The starting design is an antibody Fv modelled against a DUF2622 domain-containing protein from Xenorhabdus.

Target: MASYLIRVELYGTGSDGYEKLHKRMTANQFSQSIRFPNGKWHRLPSGTYIGSSSMESIELAEKIRSMATPFSNKDPSIFVCTYSNWSASLYPEKQHTESGSGE

Starting design: VH: QVQLVQSGAEVKKPGASVKVSCKASGYISANSFIVWVRQAPGQGLEWMGDLHVEYGAAFYSENFKGRVTMTRDTSTSTVYMELSSLRSEDTAVYYCARLHVSMRALDHWGQGTLVTVSS VL: DIQMTQSPSSLSASVGDRVTITCQASQDIRNYLSWYQQKPGKAPKLLIYYADLLHDGVPSRFSGSGSGQDYTLTISSLQPEDFATYYCLQGAGEELTFGQGTKLEIK

Structure prediction before any mutation:
């Protein structure tokens, strides 16, 4: 069991492709958000996920590639690495019903 | 497999403090949180706050801010919740649980610690 | 901050019944809702996370649905071991908020 950072780049897709990827990643217990030590949720960069797995990195990368392929016009780019320490400068996750209401 | 084992039941007088321990075994990731939840007799579940295990930083519910302290001892894989200035309404079962940040859910729970506050 | 209103507060049902329990959030929680089962004297047990994802080892008769502010737990064919108290939890906010619970009793 190790902590993984996963970066996925999809090609030729809009926000819809990344939203579908997010659902698949959530179902496999990977998150697009990270909770800072102060309790606040922040959004990782697009296509970036964290989570835990007992799979080796090569197996996990293949699983992620399989999941992401239907959402990308050409082979998606997949990067998987373990992490033990992290630092970040990220935007807070939005808490309200709509983010696009002209704010 | 993650397991959370809590310290035993406590009986306290009003105005005292109680410190409940929660020993974690199994995998704990670099960004894991232990959450404290209490349940008064016949009542629902109430979030008290949580602790980032690796960093040791706590975030408290406004309802308990000023009376609760959460700490950890990395050498024993144990987290602690201390509640001060106890009142009779603090009589409850106190749970520790792991917040799985990807699920945003409490996927592993300690067995609970009954704290009774009576004169 | 985010308030959760769970209903009903209690419910009587027979083995084999279909049961639904609802939670309403005071604002959009973007599917960060989980469901728990608690039996007397025991810690709660996670059933459903992210509104509709079944936790490992939970029987398929349990299902979740909903989005935005409105979420539902369904038990499709009630079994004797399902008589318990059920709670929802929102994980969208900084603070975690439980619903007040639904006691499911045998009829």
């Amino acid at each position: 069991m190790a902590s993984y950072l996963i970066r996925v780049e999809l090609y030729g897709t809009g926000s819809d492709g990344y939203e579908k990827l997010h659902k698949r990643m959530t179902a496999n217990q990977f998150s697009q958000s990270i909770r800072f030590p102060n309790g606040k949720w922040h959004r990782l960069p697009s296509g970036t996920y964290i989570g835990s797995s007992s799979m080796e990195s090569i197996e996990l990368a293949e699983k992620i590639r399989s999941m992401a392929t239907p959402f990308s016009n050409k082979d998606p780019s997949i990067f998987v690495c373990t992490y033990s320490n992290w630092s970040a400068s990220l935007y807070p996750e939005k808490q309200h019903t709509e983010s696009g209401s002209g704010e | 497999q993650v397991q959370l084992v809590q310290s035993g039941a406590e009986v306290k007088k009003p105005g005292a403090s109680v410190k409940v321990s929660c020993k974690a075994s199994g995998y704990i990731s670099a960004n894991s949180f232990i959450v404290w939840v209490r349940q008064a007799p016949g009542q629902g579940l109430e979030w008290m706050g949580d602790l980032h295990v690796e960093y040791g930083a706590a975030f408290y519910s406004e309802n308990f801010k000023g009376r609760v302290t959460m700490t950890r001892d990395t050498s024993t894989s144990t987290v602690y919740m201390e509640l001060s200035s106890l009142r009779s309404e603090d009589t409850a079962v106190y749970y520790c649980a792991r917040l799985h940040v990807s699920m945003r859910a409490l996927d592993h729970w300690g067995q609970g610690t009954l704290v009774t506050v009576s004169s | 901050d985010i308030q959760m209103t769970q209903s009903p507060s209690s419910l009587s049902a027979s083995v084999g019944d279909r049961v639904t329990i609802t939670c309403q959030a005071s604002q959009d929680i973007r599917n960060y809702l989980s469901w728990y089962q608690q039996k007397p004297g025991k810690a709660p047990k996670l059933l459903i996370y992210y509104a509709d994802l079944l936790h490992d080892g939970v029987p398929s008769r349990f299902s979740g649905s909903g989005s935005g502010q409105d979420y539902t737990l369904t038990i499709s064919s009630l079994q004797p071991e399902d008589f318990a108290t059920y709670y929802c939890l929102q994980g969208a906010g900084e603070e975690l908020t439980f619903g007040q619970g639904t006691k499911l009793e045998i009829k």

HC and LC mark the antibody's heavy and light chains, each numbered sequentially, and residues without either label belong to the target. All structures and binding effects here are model predictions, and experiments could tell a different story.

The heavy chain straddles the target strand carrying Arg35, which pairs with HC Asp50 and lies against HC Phe33 and HC Leu99. Several aromatic side chains cover the adjoining Pro37 loop. CDR-H3 reaches Gln29 and Trp41, while CDR-H1 extends to the target's N-terminus. The light chain rests on the helix bearing Lys23, Thr26 and Ala27, and an arginine from each chain forms a salt bridge with Glu93.

## Mutant 1: CDR-H1 and CDR-L1

HC S29F + HC A30V + LC Y32N is predicted to weaken binding. HC Ala30 sat against Tyr83 and Ser84, whereas none of the new side chains keeps a steady contact. Nearby, HC Tyr27 loses part of its hold on the N-terminus, so the added bulk may displace CDR-H1.

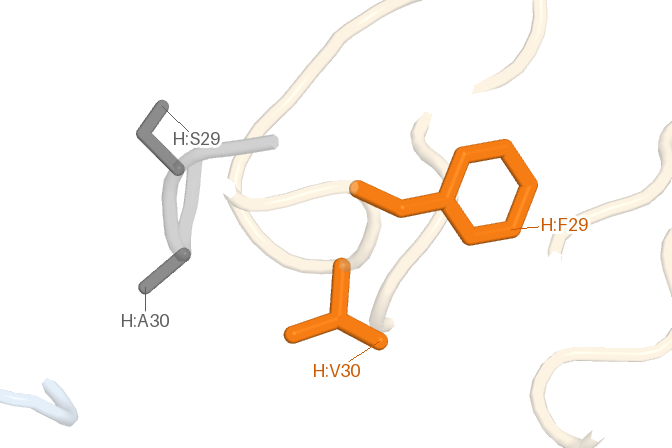
HC A30V and HC S29F, with the old binder laid onto the new pose, old side chains gray and new ones orange; target residues, blue in close-ups, are too distant to appear. Only one of the repeated predictions is pictured each time, with dashes for its possible hydrogen bonds; the text goes by what most predictions agree on, which may be fewer bonds.

## Mutant 2: CDR-H2, CDR-H3 and the light framework

With HC A57M + HC R104K + LC Y49L, the modelled interaction gets weaker. The lysine preserves the Trp41 packing and Glu93 salt bridge, the methionine reaches Pro37 and Asn38, and the leucine settles against Gln29. Other contacts both come and go, leaving no clear explanation.

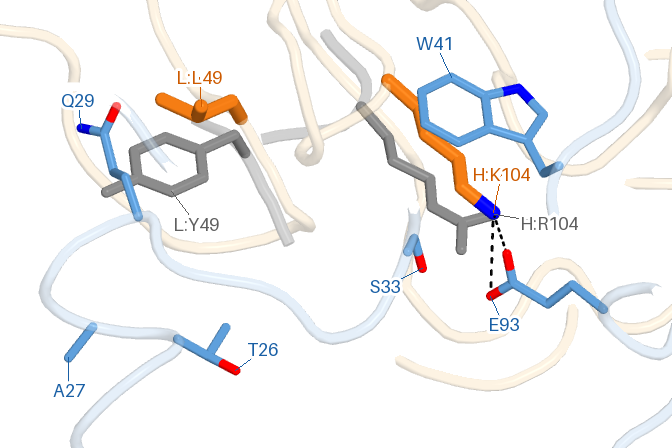
HC R104K and LC Y49L, with target Gln29, Trp41 and Glu93.

## Mutant 3: the arginines facing Glu93

HC R104L + LC R30I is predicted to impair binding severely, and the model cannot place the antibody reliably. Both arginines paired with Glu93. Aliphatic replacements offer that carboxylate neither charge nor hydrogen bonds, a plausible cause of the decline.

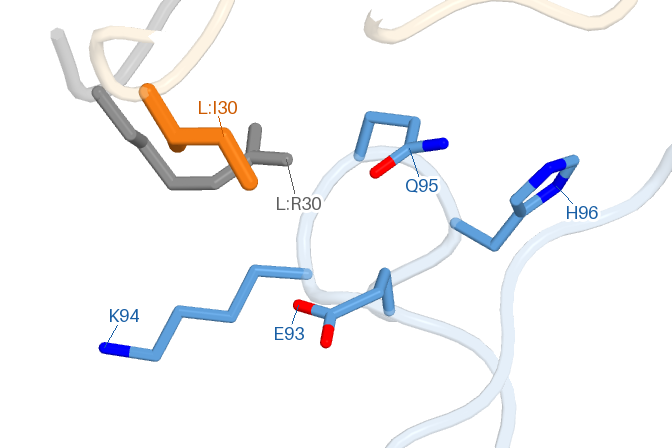
LC R30I beside target Glu93 through His96.

## Mutant 4: around Arg35 and Trp41

HC F33Q + HC R104H + LC D28S leaves predicted binding about the same. The glutamine trades Pro37 packing for hydrogen bonds to Arg35, and the serine gives up a contact with Thr97. The histidine stays on Trp41 and hydrogen-bonds to Ser33 but loses the Glu93 salt bridge. LC Tyr32 now hydrogen-bonds to Glu93, perhaps compensating. The starting design stays in place.

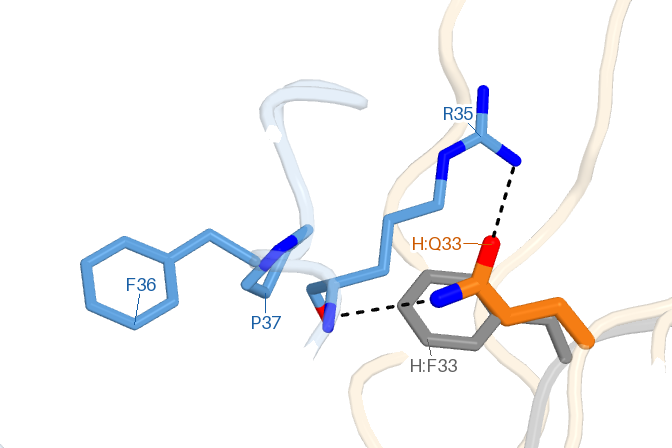
HC F33Q with target Arg35, Phe36 and Pro37.

## Mutant 5: three tyrosines

HC Y27E + LC Y32L + LC Y50F comes out behind in the prediction. HC Tyr27 spanned Met1, Ala2, Ser3 and Ser52, but glutamate holds only Met1. Without its hydroxyl, LC Phe50 loses the His22 hydrogen bond and retains only Thr26, while LC position 32 remains marginal. The salt bridge from LC Asp52 to Lys23 also goes, so the cost may be spread over both edges of the interface.

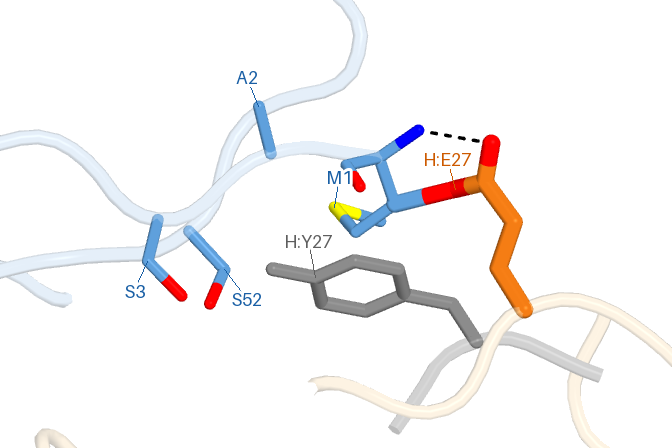
HC Y27E near target Met1, Ala2, Ser3 and Ser52.

## Mutant 6: two small polar residues

Predicted binding is sharply diminished by HC N31I + HC S102L, with no dependable pose. HC Asn31 hydrogen-bonded to the Arg35 backbone, and HC Ser102 to the backbone of Gln29 and Ser31. Branched hydrocarbon side chains cannot make such bonds and may crowd these close approaches.

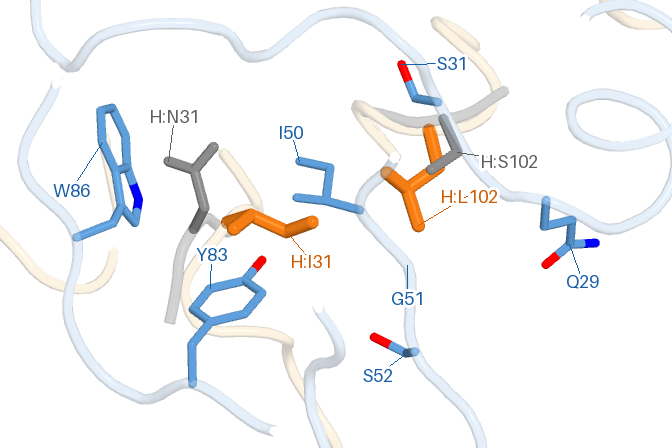
HC S102L and HC N31I, with target Gln29, Ser31 and Trp86.

## Mutant 7: CDR-H2 and CDR-H3

The modelled interaction gets much weaker with HC F59W + HC R104L, and the binding mode becomes uncertain. HC Phe59 lay on Asn38 and Gly39, where an indole may fit poorly. Leucine at HC 104 now features in two large declines, which casts suspicion on it, although it is never tested alone.

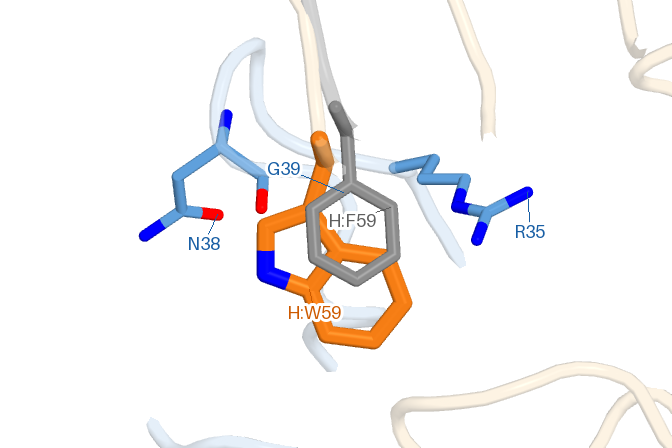
HC F59W near target Arg35, Asn38 and Gly39.

## Mutant 8: the contacts with Trp41

HC V101S + HC R104Y falls far behind in the prediction, without a trustworthy pose. Both original side chains leaned on Trp41. Serine offers less nonpolar surface, and tyrosine substitutes a rigid, neutral ring for the flexible cation that reached Glu93. Either could unsettle CDR-H3.

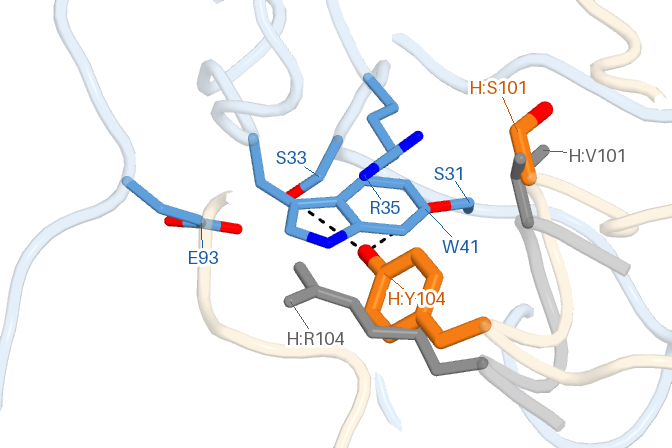
HC R104Y and HC V101S, with target Arg35, Trp41 and Glu93.

## Mutant 9: either side of the Pro37 loop

HC A57E + LC E94S is predicted to strengthen binding. HC Ala57 only grazed Pro37, whereas glutamate is long enough to lie along Pro37 and Asn38. LC Ser94 keeps the main-chain bond to Arg35 and exchanges the Lys40 salt bridge for a hydrogen bond to the Gly39 backbone. LC Gly93 also gains a main-chain bond to Trp41, suggesting a closer fit of CDR-L3. This becomes the best design so far.

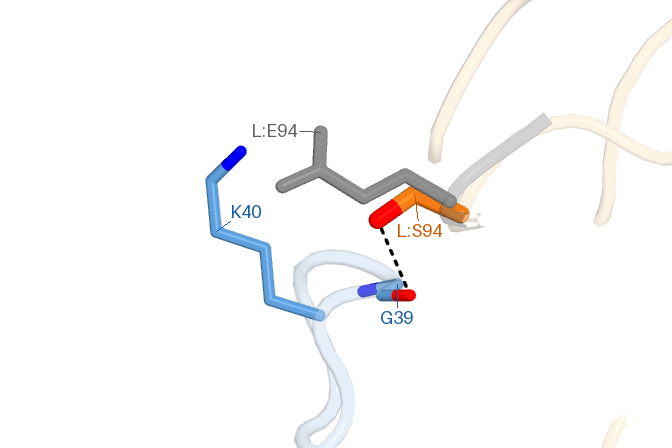
LC E94S beside target Gly39 and Lys40.

## Mutant 10: CDR-H1 and CDR-L3

Adding HC A30P + LC G93S makes the modelled interaction stronger. Proline retains alanine's contacts with Tyr83 and Ser84, adds Ser3, and may stiffen the loop. LC Ser93 loses the newly gained bond to Trp41, so the contacts point toward the proline, without proving it responsible. Both mutations are carried forward.

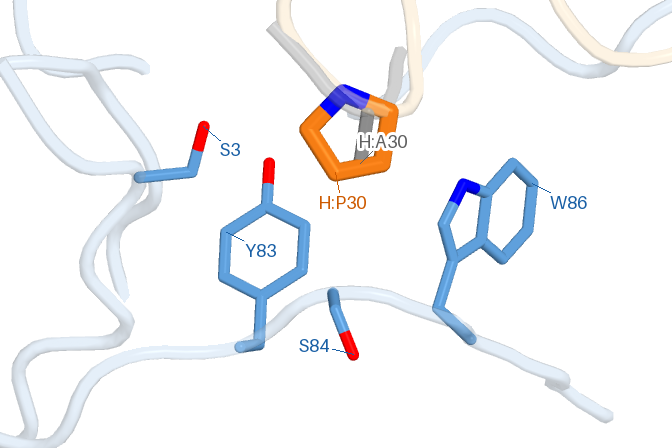
HC A30P with target Ser3, Tyr83, Ser84 and Trp86.

## Mutant 11: facing the N-terminus

HC Y27L + HC S29N makes little predicted difference relative to mutant 10. Leucine gives up the tyrosine's packing and Ser3 hydrogen bonds, and asparagine only brushes the surface, though HC Ile28 picks up Met1. The tyrosine thus seems less important than its contacts suggest. Neither mutation is kept.

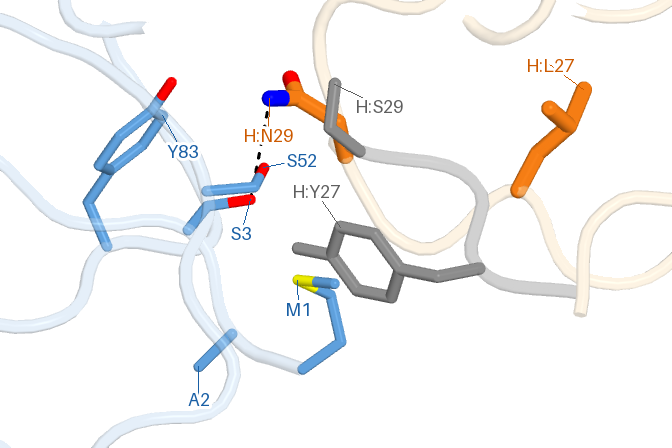
HC Y27L and HC S29N near target Met1, Ser3 and Ser52.

## Mutant 12: two charged residues

HC D50Y + LC R30H is predicted to weaken binding greatly. Tyrosine still hydrogen-bonds to Arg35 and covers Gly39, but cannot balance the arginine's charge as aspartate did. The shorter, mostly neutral histidine loses Glu93 and Gln95. Removing two salt bridges probably explains much of the decline, though their shares cannot be separated.

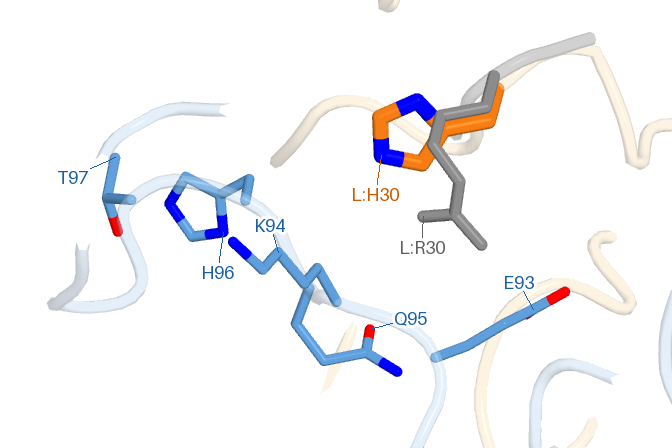
LC R30H beside target Glu93 through Thr97.

## Mutant 13: CDR-L1 and CDR-L3

The prediction is essentially unchanged for LC D28W + LC S93I + LC S94Q. Tryptophan only skims His96, where aspartate had packed, and isoleucine finds Gln95. Glutamine keeps the main-chain bond to Arg35 while moving its other hydrogen bond from Gly39 to Asn38. This edge appears to accommodate larger residues without rewarding them, and mutant 10 remains the best design so far.

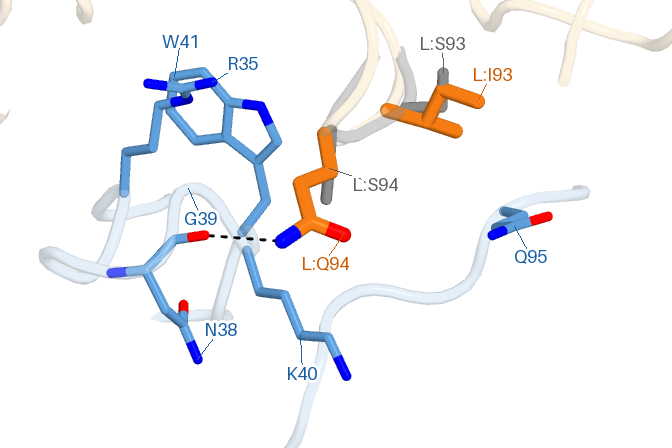
LC S94Q and LC S93I, with target Arg35, Asn38, Gly39 and Gln95.

## Mutant 14: CDR-H1 and CDR-H2

With HC S29L + HC F33Q + HC F59S, predicted binding is heavily impaired. Leucine gains no firm contact, glutamine again gives up Pro37, and serine replaces packing on Asn38 with a hydrogen bond to its backbone. HC Asn31 also loses its bond to Arg35. Since HC F33Q was tolerated in mutant 4, the cause may be stripping two rings from this loop at once, or a shift in CDR-H1.

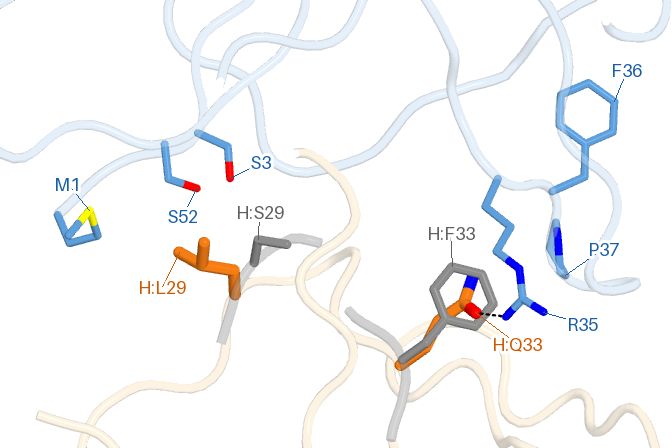
HC F33Q and HC S29L, with target Ser3, Arg35 and Pro37.

## Mutant 15: CDR-H1, CDR-H3 and CDR-L2

HC S29P + HC V101T + LC L53N is predicted to boost binding. Threonine keeps valine's branched shape against Trp41 and also reaches Arg35. Proline has as little contact as serine did, so any benefit may lie in loop shape. LC Asn53 retains Ala27 but loses Thr26. Elsewhere, HC Phe33 gains Phe36 and HC Ser102 bonds to the Ile50 backbone, while the Lys23 salt bridge disappears. All three mutations are kept, with none individually credited.

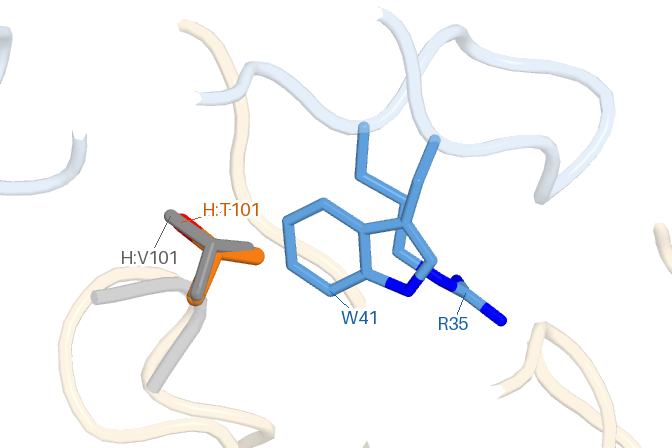
HC V101T with target Arg35 and Trp41.

## What the target wants

Mutant 15 is the best design overall, with a confidently modelled interface and far stronger predicted binding than the start. It carries HC S29P + HC A30P + HC A57E + HC V101T + LC L53N + LC G93S + LC E94S.

Final design: VH: QVQLVQSGAEVKKPGASVKVSCKASGYIPPNSFIVWVRQAPGQGLEWMGDLHVEYGEAFYSENFKGRVTMTRDTSTSTVYMELSSLRSEDTAVYYCARLHTSMRALDHWGQGTLVTVSS VL: DIQMTQSPSSLSASVGDRVTITCQASQDIRNYLSWYQQKPGKAPKLLIYYADNLHDGVPSRFSGSGSGQDYTLTISSLQPEDFATYYCLQGASSELTFGQGTKLEIK

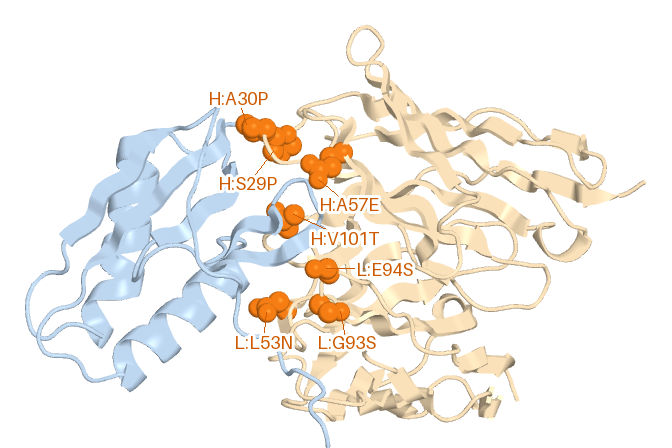
The final complex, with the target pale blue, the binder pale orange and side chains that differ from the start as orange spheres.

The predictions favor an interface centered on Arg35, with a carboxylate at HC 50 for its charge and hydrogen bonds to its backbone from HC Asn31 and the main chain of LC 94. Around the Pro37 loop they favor aromatic cover from HC 33, 52, 55 and 59, joined by glutamate at HC 57. Trp41 suits a small branched residue at HC 101, and the backbone near Gln29 suits serine at HC 102. Glu93 is best served by arginines at HC 104 and LC 30, although histidine at HC 104 is tolerated in one combination.

At the margins, the favored designs have prolines at HC 29 and 30 and do without the salt bridges to Lys23 and Lys40. Because every mutation comes in a group, the cautions are also inferences. The predictions argue against large hydrophobic residues at HC 29, leucine or tyrosine at HC 104, removing the charged partners of Arg35 and Glu93, and replacing the small hydrogen-bonding residues at HC 31 and 102 with hydrocarbon.